The target is a bacterial HTH deoR-type domain-containing protein.

Target sequence: MPQSNSLKIDSRRNKILEILYRDGQVRVSQLSELLGATVVTIRNDLNELEKRGYLERVQGGAKQSSKNYHNLFFERCKQENESLKKGIAIATANLIKDGETIFINSGTTTYFTAIQLKQHRNLNIVTNSIYCAMELGDVPAFRVKLLGGDINNQYLFLYGHDCLEQLKRYRADKTILSVSGISCSKTGITTYHPEEAAMDRLMMERSKQTIVVADSTKFGHEGFYHVSQLDNIDMLVTNSNVDKQAAAELDNYGVEVVLC

Starting nanobody, numbered sequentially along the chain: QVQLQESGGGLVQAGGSLRLSCAKSGRKVKINTMGWFRQAPGKEREFVAAIYLLTGRTNYADSVKGRFTILRDKGMNTAYLQMNSLEPEDTAVYYCAAGGVDVDDYDEYKFWGQGTQVTVSS

Folding the sequences together gives this model.
């Protein structure tokens, strides 16, 4: 929801925004009946909320503002293969030891992994993911650094020269990477974003061990930008229904495969 | 195991040049870095130069900056140290090293070569 200088919106208007977020669109007549307010009152509420930037008026109602598009995109990505990603997250968190320094990149699988890392104590986290930083930043025993730079507005990761310069000053015991594709060919791991590839490569360079987290749907896909060949990766955590031949081929590159 | 083999050492007059090579062989193991250290008689081993194999970033000790260049081949199996404008103070055994994260800390490196002698006469 967009923020205004007002710290409070009355309870009826807050309820309108809750329904709007849930349903994507609301009708004046529906809200009038549900909230027990007149059509005139509901129209005034919707007009005031539009004036403050919280919604967009349409004939007979309102819809979510197009300025909130990027938040809905990440939420849809979280839902794709969610149970696989959660299983991978649990298995990956079991590989981490209390007190370690961890680099975490951006992605929904790394996001679920960040949630599972809360089971540990005294982790030092360095990330370029706004979502991971939000999840981990209030854990009292953790020290979290969010690398600062330009923001990719669809995936909410930070990148660019300033991010890369900051990252050079850190080292980690382990890097946890989400990727767009994994190939058992010479292509290795890939991403759709060149800015992400540069950040990923530097995280790998500055850590002792690289762990890739990816569900089986990432196998055989090749993104537009290469991150690294497979022989630069120490471990892959993936779901157990991955092709067994593909898993065996990863061992030839020195990649330890963890099935969950 | 990874094995490192240095070559290219020898005797050279001050102002001359040498090129050291370090060939990596053996088991495929993740190697982030290759670097060079040197040890003069009676002195501790000191950092000379290193290269990160994935990114190509380089680091040099201040004493060799501008005179030495570290290079890697495309196969990432060989690192080279081009040493120009050599001085008698560069006389040392030069060691190839691999596997460090903080490249100027010799305790970080997992694998070491046997060393090659470089002698610079005045």

All structures and binding outcomes here are computational predictions, and none has been measured.

Should Y52N+V101R be adopted, the target is predicted to be held far more weakly. In the parent sequence, Y52 in CDR2 rests against the target's E205 and hydrogen bonds to its R206, while V101 in CDR3 nestles among the target's R171, R206 and K208. The mutant has no reliable pose to inspect. Asparagine may be too short to replace tyrosine, and arginine brings positive charge into an already positive patch, but either could be responsible.

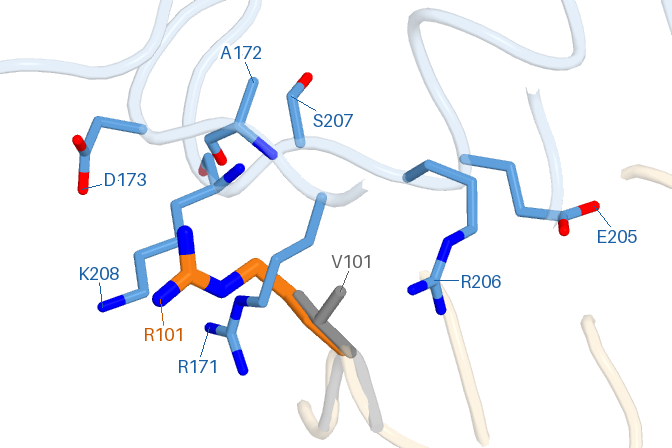
V101R overlaid on the parent's pose near target R171, R206 and K208, with the old side chain gray, the new one orange and target residues blue. Here and below, any dashes link polar atoms that lie close in one sampled model; some don't hold up in repeat predictions, and the text doesn't count them.

With T55I, predicted binding weakens sharply. The binder's T55, in CDR2, both touches and hydrogen bonds to the target's E205. Isoleucine keeps the branched shape but is larger and has no hydroxyl. No dependable pose emerges, though losing a polar partner for that carboxylate is a plausible cause.

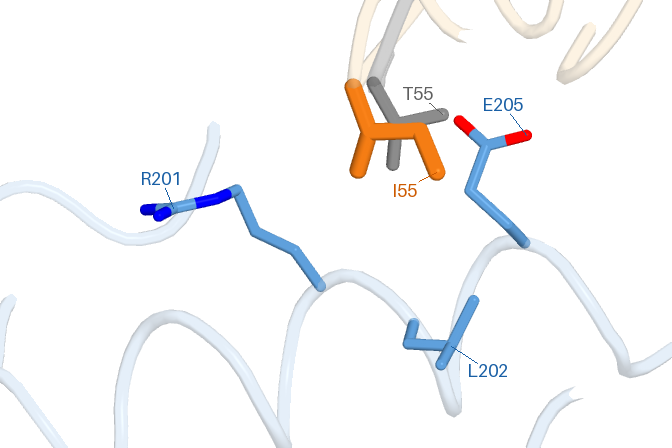
T55I beside target R201, L202 and E205.

Carrying V101T, the binder is expected to bind worse than the parent sequence. Threonine is nearly valine's size, and the hydrogen bond from this position to the target's R206 uses backbone atoms, so it could in principle survive. The new pose is uncertain, but the result suggests that the hydrocarbon stems of the target's arginines and lysine prefer a nonpolar neighbor.

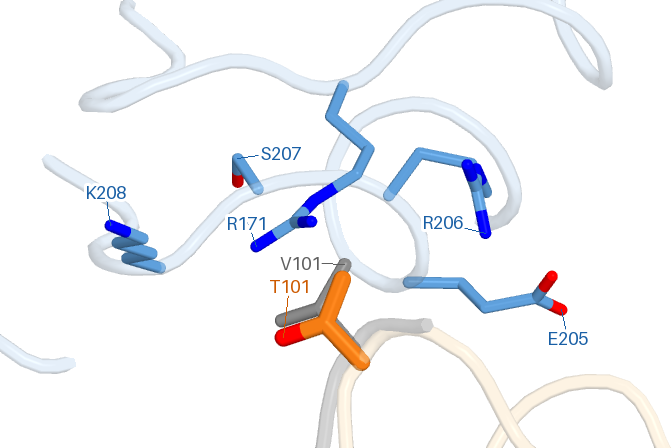
V101T among target R171, R206 and K208.

Should K30R+Y52N+L54E be adopted, the modelled grip on the target becomes much looser. The binder's K30, in CDR1, forms a salt bridge with target D234, hydrogen bonds to T210 and leans on N232. Its L54, in CDR2, lies against target R201, M204 and S228. Arginine preserves the charge at 30, whereas glutamate puts a charge on a greasy contact and asparagine removes the ring at 52. Without a trustworthy pose, their effects cannot be separated.

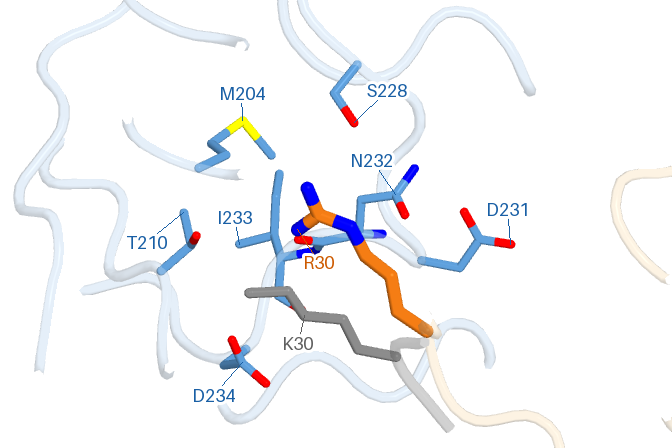
K30R overlaid on the parent's pose near target T210, N232 and D234.

With K30D, computed binding falls steeply. The mutation replaces the positive partner of the target's D234 with a short, negative side chain. The binder can no longer be placed with confidence, and a salt bridge turned into repulsion is the likely reason.

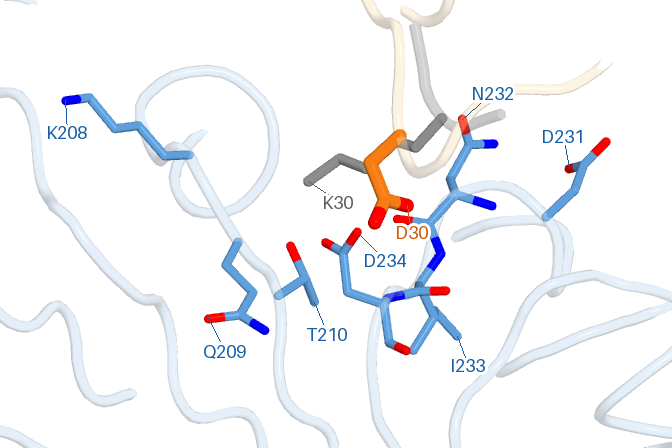
K30D overlaid on the parent's pose near target T210, N232 and D234.

Carrying T55Y, the binder is predicted to bind far worse than the parent sequence. Tyrosine has a hydroxyl, but holds it at the end of a large ring, probably beyond where threonine meets the target's E205. The pose is unresolved, yet together with T55I this suggests that the site wants something both small and polar.

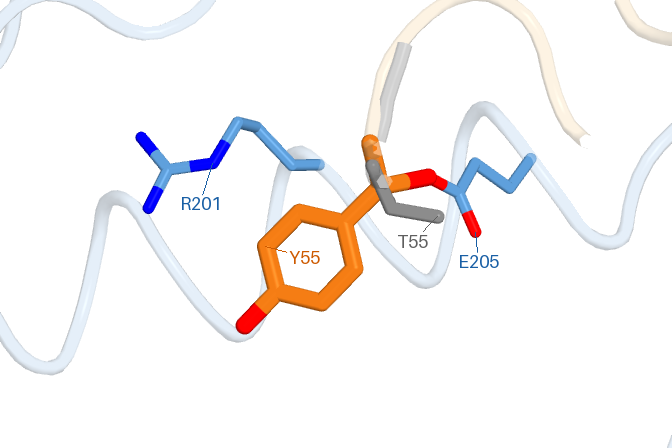
T55Y next to target R201 and E205.

Should N32S+Y52R+E108D be adopted, a weaker hold on the target is expected. The binder's N32, in CDR1, only grazes target M204, E205 and S207, while its E108, in CDR3, forms a salt bridge with target R171. Aspartate shortens that reach, and arginine at 52 brings a like charge toward target R206. Either might hurt, but there is no firm pose to check.

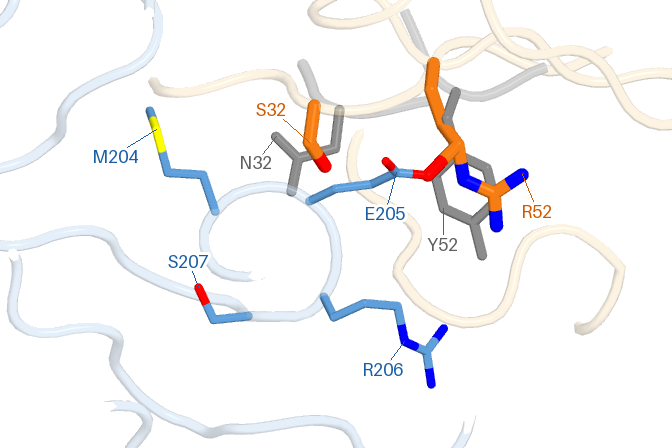
Y52R and N32S near target M204, E205, R206 and S207.

With K30L+Y52R+L54W, predicted binding drops a long way. Leucine cannot make lysine's salt bridge to the target's D234, arginine replaces the ring against E205, and tryptophan adds bulk beside M204. No convincing pose is found, and no single mutation can be blamed.

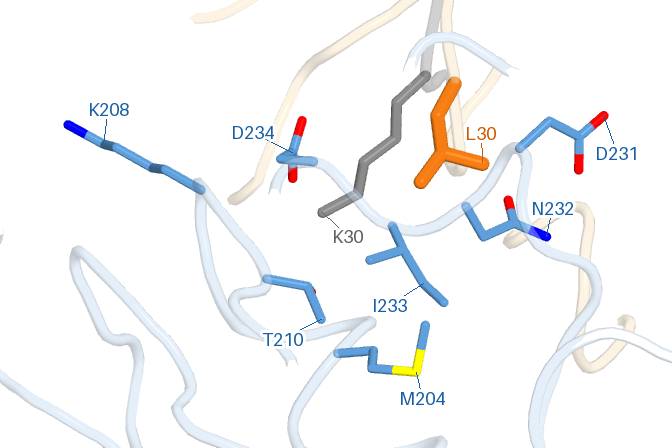
K30L overlaid on the parent's pose near target T210, N232 and D234.

Carrying L54W alone, the binder is again modelled as far worse than the parent sequence. Tryptophan is hydrophobic like leucine, but its rigid double ring may not fit the space bounded by the target's R201, M204 and S228. That remains an inference, since the mutant's placement is unreliable.

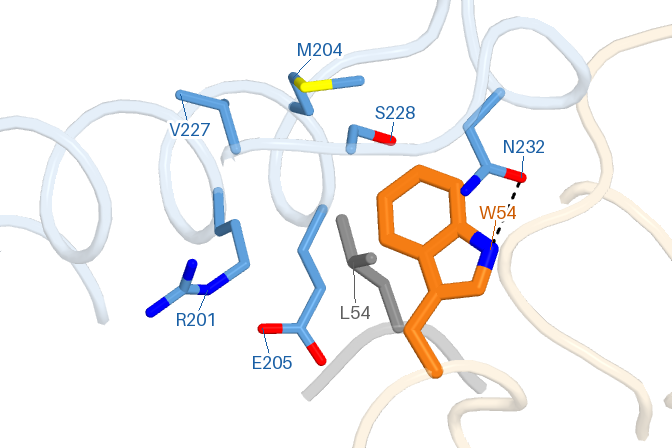
L54W beside target R201, M204 and S228.

Should N32H+V101I be adopted, the target is predicted to be held more tightly. Where asparagine made only glancing contact, the binder's H32 settles against the target's N232. I101 keeps valine's contacts with target R171, R206 and K208, including the backbone hydrogen bond to R206. Both side chains are modestly larger and may fill the interface better, although their contributions are not isolated. This design becomes the parent sequence.

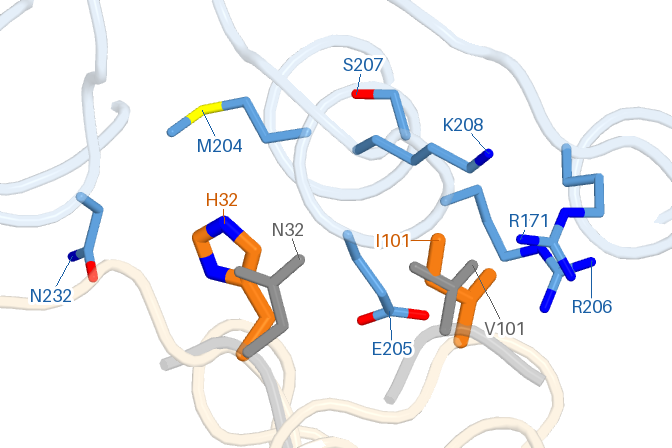
V101I and N32H with target R171, R206, K208 and N232.

With K30N+Y52N+L54E, computed binding weakens greatly. In the new parent, the binder's K30 hydrogen bonds to the backbone of target D231 and Y253 and lies against D231, N232 and D234. Its Y52 still touches target E205, and its L54 touches M204. The mutations remove a positive charge, a ring and a hydrophobic contact at once, leaving no credible pose and no single culprit.

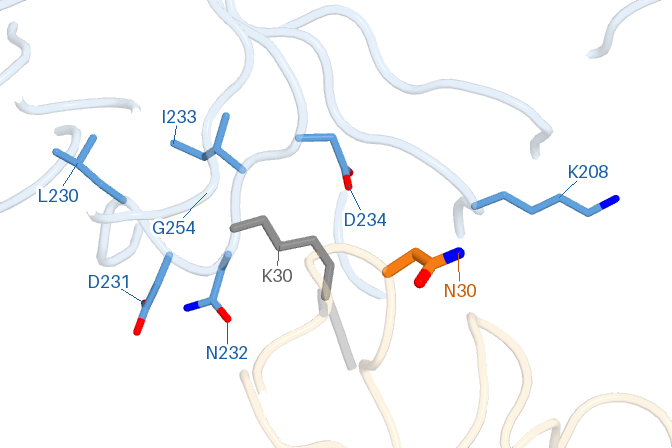
K30N overlaid on the parent's pose near target D231, N232 and D234.

Carrying K28R, the binder is expected to bind better than the parent sequence. Lysine at this CDR1 position merely brushes the target's N252, Y253 and G254. Arginine instead lies against target D231 and forms a salt bridge with it. The charge is unchanged, so the gain probably comes from arginine's longer reach and broad guanidinium group. K28R joins the parent sequence.

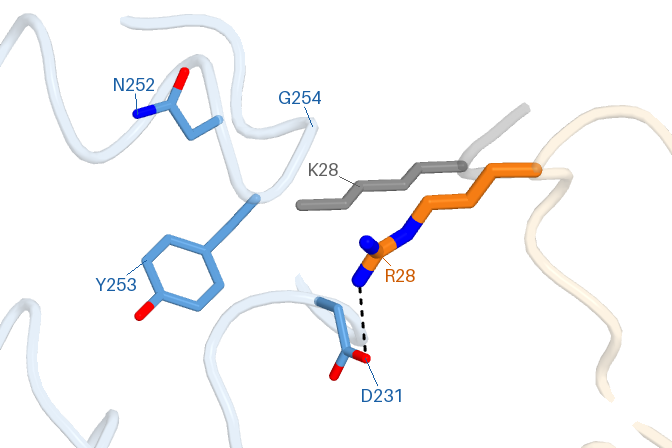
K28R near target D231, N252, Y253 and G254.

Should H32T+R57E be adopted, the modelled hold on the target weakens. The parent's R57, in CDR2, forms a salt bridge with target E205 and touches L202, but also sits against the like-charged K168. Glutamate pairs with K168 and gives up the other two contacts. Meanwhile, T32 still touches target E205 but lacks the hydrogen bond that H32 makes in this parent to the backbone of S207.

Elsewhere, the binder's L54 gains a backbone hydrogen bond and packing with target E205, K30 gains packing with D234, and T55 loses touch with R201. Relieving the repulsion apparently does not make up for the combined losses, and the parent stays as it is.

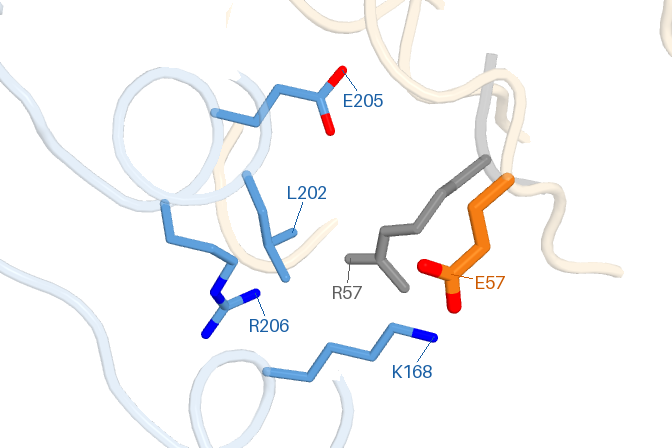
R57E among target K168, L202, E205 and R206.

With R28E+R57V+I101S, predicted binding declines severely. Glutamate at 28 would face the target's negative D231, valine at 57 cannot form a salt bridge with E205, and serine at 101 offers little surface to R171, R206, S207 and K208. Each is a plausible liability, but the pose is too uncertain to weigh them.

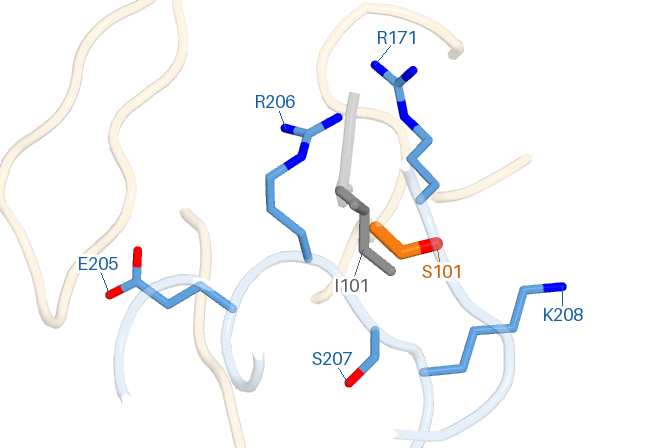
I101S near target R171, R206, S207 and K208.

Carrying Y52K+T55K+I101Q, the binder is computed to bind much worse than the parent sequence. Two lysines might seem good partners for the target's E205, but they replace a ring and a compact hydroxyl, and they come near target R201 and R206. Glutamine also makes position 101 polar. With no settled pose, the loss can only be assigned to the group.

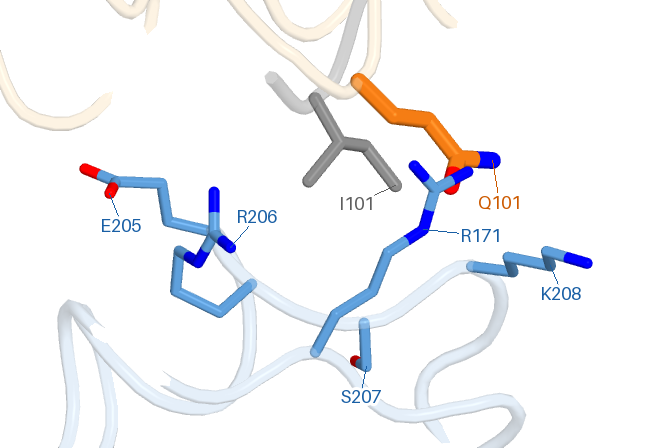
I101Q overlaid on the parent's pose near target R171, R206 and K208.

Should K30R+T33A+L54I be adopted, the target is expected to be held more tightly. In this parent, the binder's K30 makes just its salt bridge with target D234. R30 keeps that bridge, lies against N232 and D234, and hydrogen bonds to T210 and the backbone of M204 and N232. I54 retains leucine's contacts with target R201 and M204 and adds N232. Position 33, in CDR1, has no lasting target contact before or after.

Arginine's network is an appealing explanation, though the three mutations share the credit. The earlier loss with K30R may therefore have come from its companions, Y52N and L54E. All three new mutations are kept.

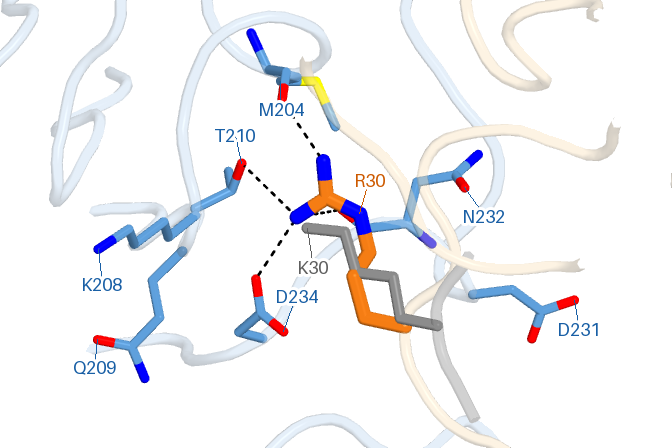
K30R with target M204, T210, N232 and D234.

This design is the best overall. It carries K28R+K30R+N32H+T33A+L54I+V101I, has a confidently modelled interface, and is predicted to bind far better than the starting nanobody.

Final sequence: QVQLQESGGGLVQAGGSLRLSCAKSGRRVRIHAMGWFRQAPGKEREFVAAIYLITGRTNYADSVKGRFTILRDKGMNTAYLQMNSLEPEDTAVYYCAAGGIDVDDYDEYKFWGQGTQVTVSS

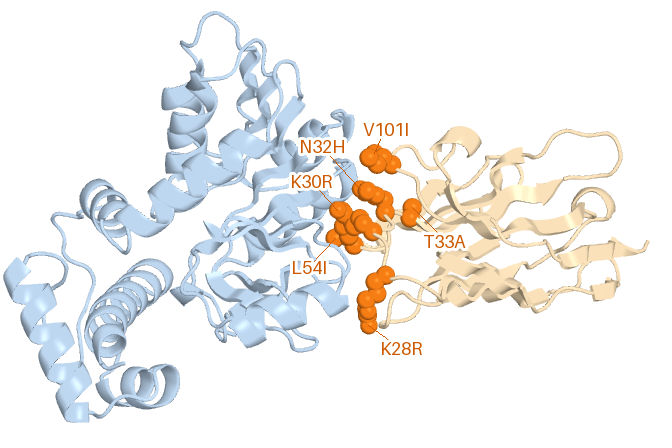
The final complex, with the target pale blue, the binder pale orange and side chains that differ from the start as orange spheres.

Against this target, the predictions favor long, positive side chains in CDR1, with the binder's R28 meeting target D231 and R30 meeting D234 and nearby hydrogen bond acceptors. Around the target's E205, they favor histidine at binder position 32, tyrosine at 52, a small hydroxyl at 55 and arginine at 57, even with target K168 close by. Binder positions 54 and 101 suit medium, branched hydrophobic residues, facing target M204 and the stems of R171, R206 and K208 respectively. The binder's acidic D102 and E108 pair with target R171, and D102 also reaches R206.

The predictions argue most directly against a negative charge at binder position 30, a bulky ring at 54, a larger side chain at 55 and a polar one at 101. Every design that replaces Y52 also fares worse, although always alongside other mutations. The favored changes are mostly conservative ones that keep an existing contact's chemistry while adjusting its reach or shape.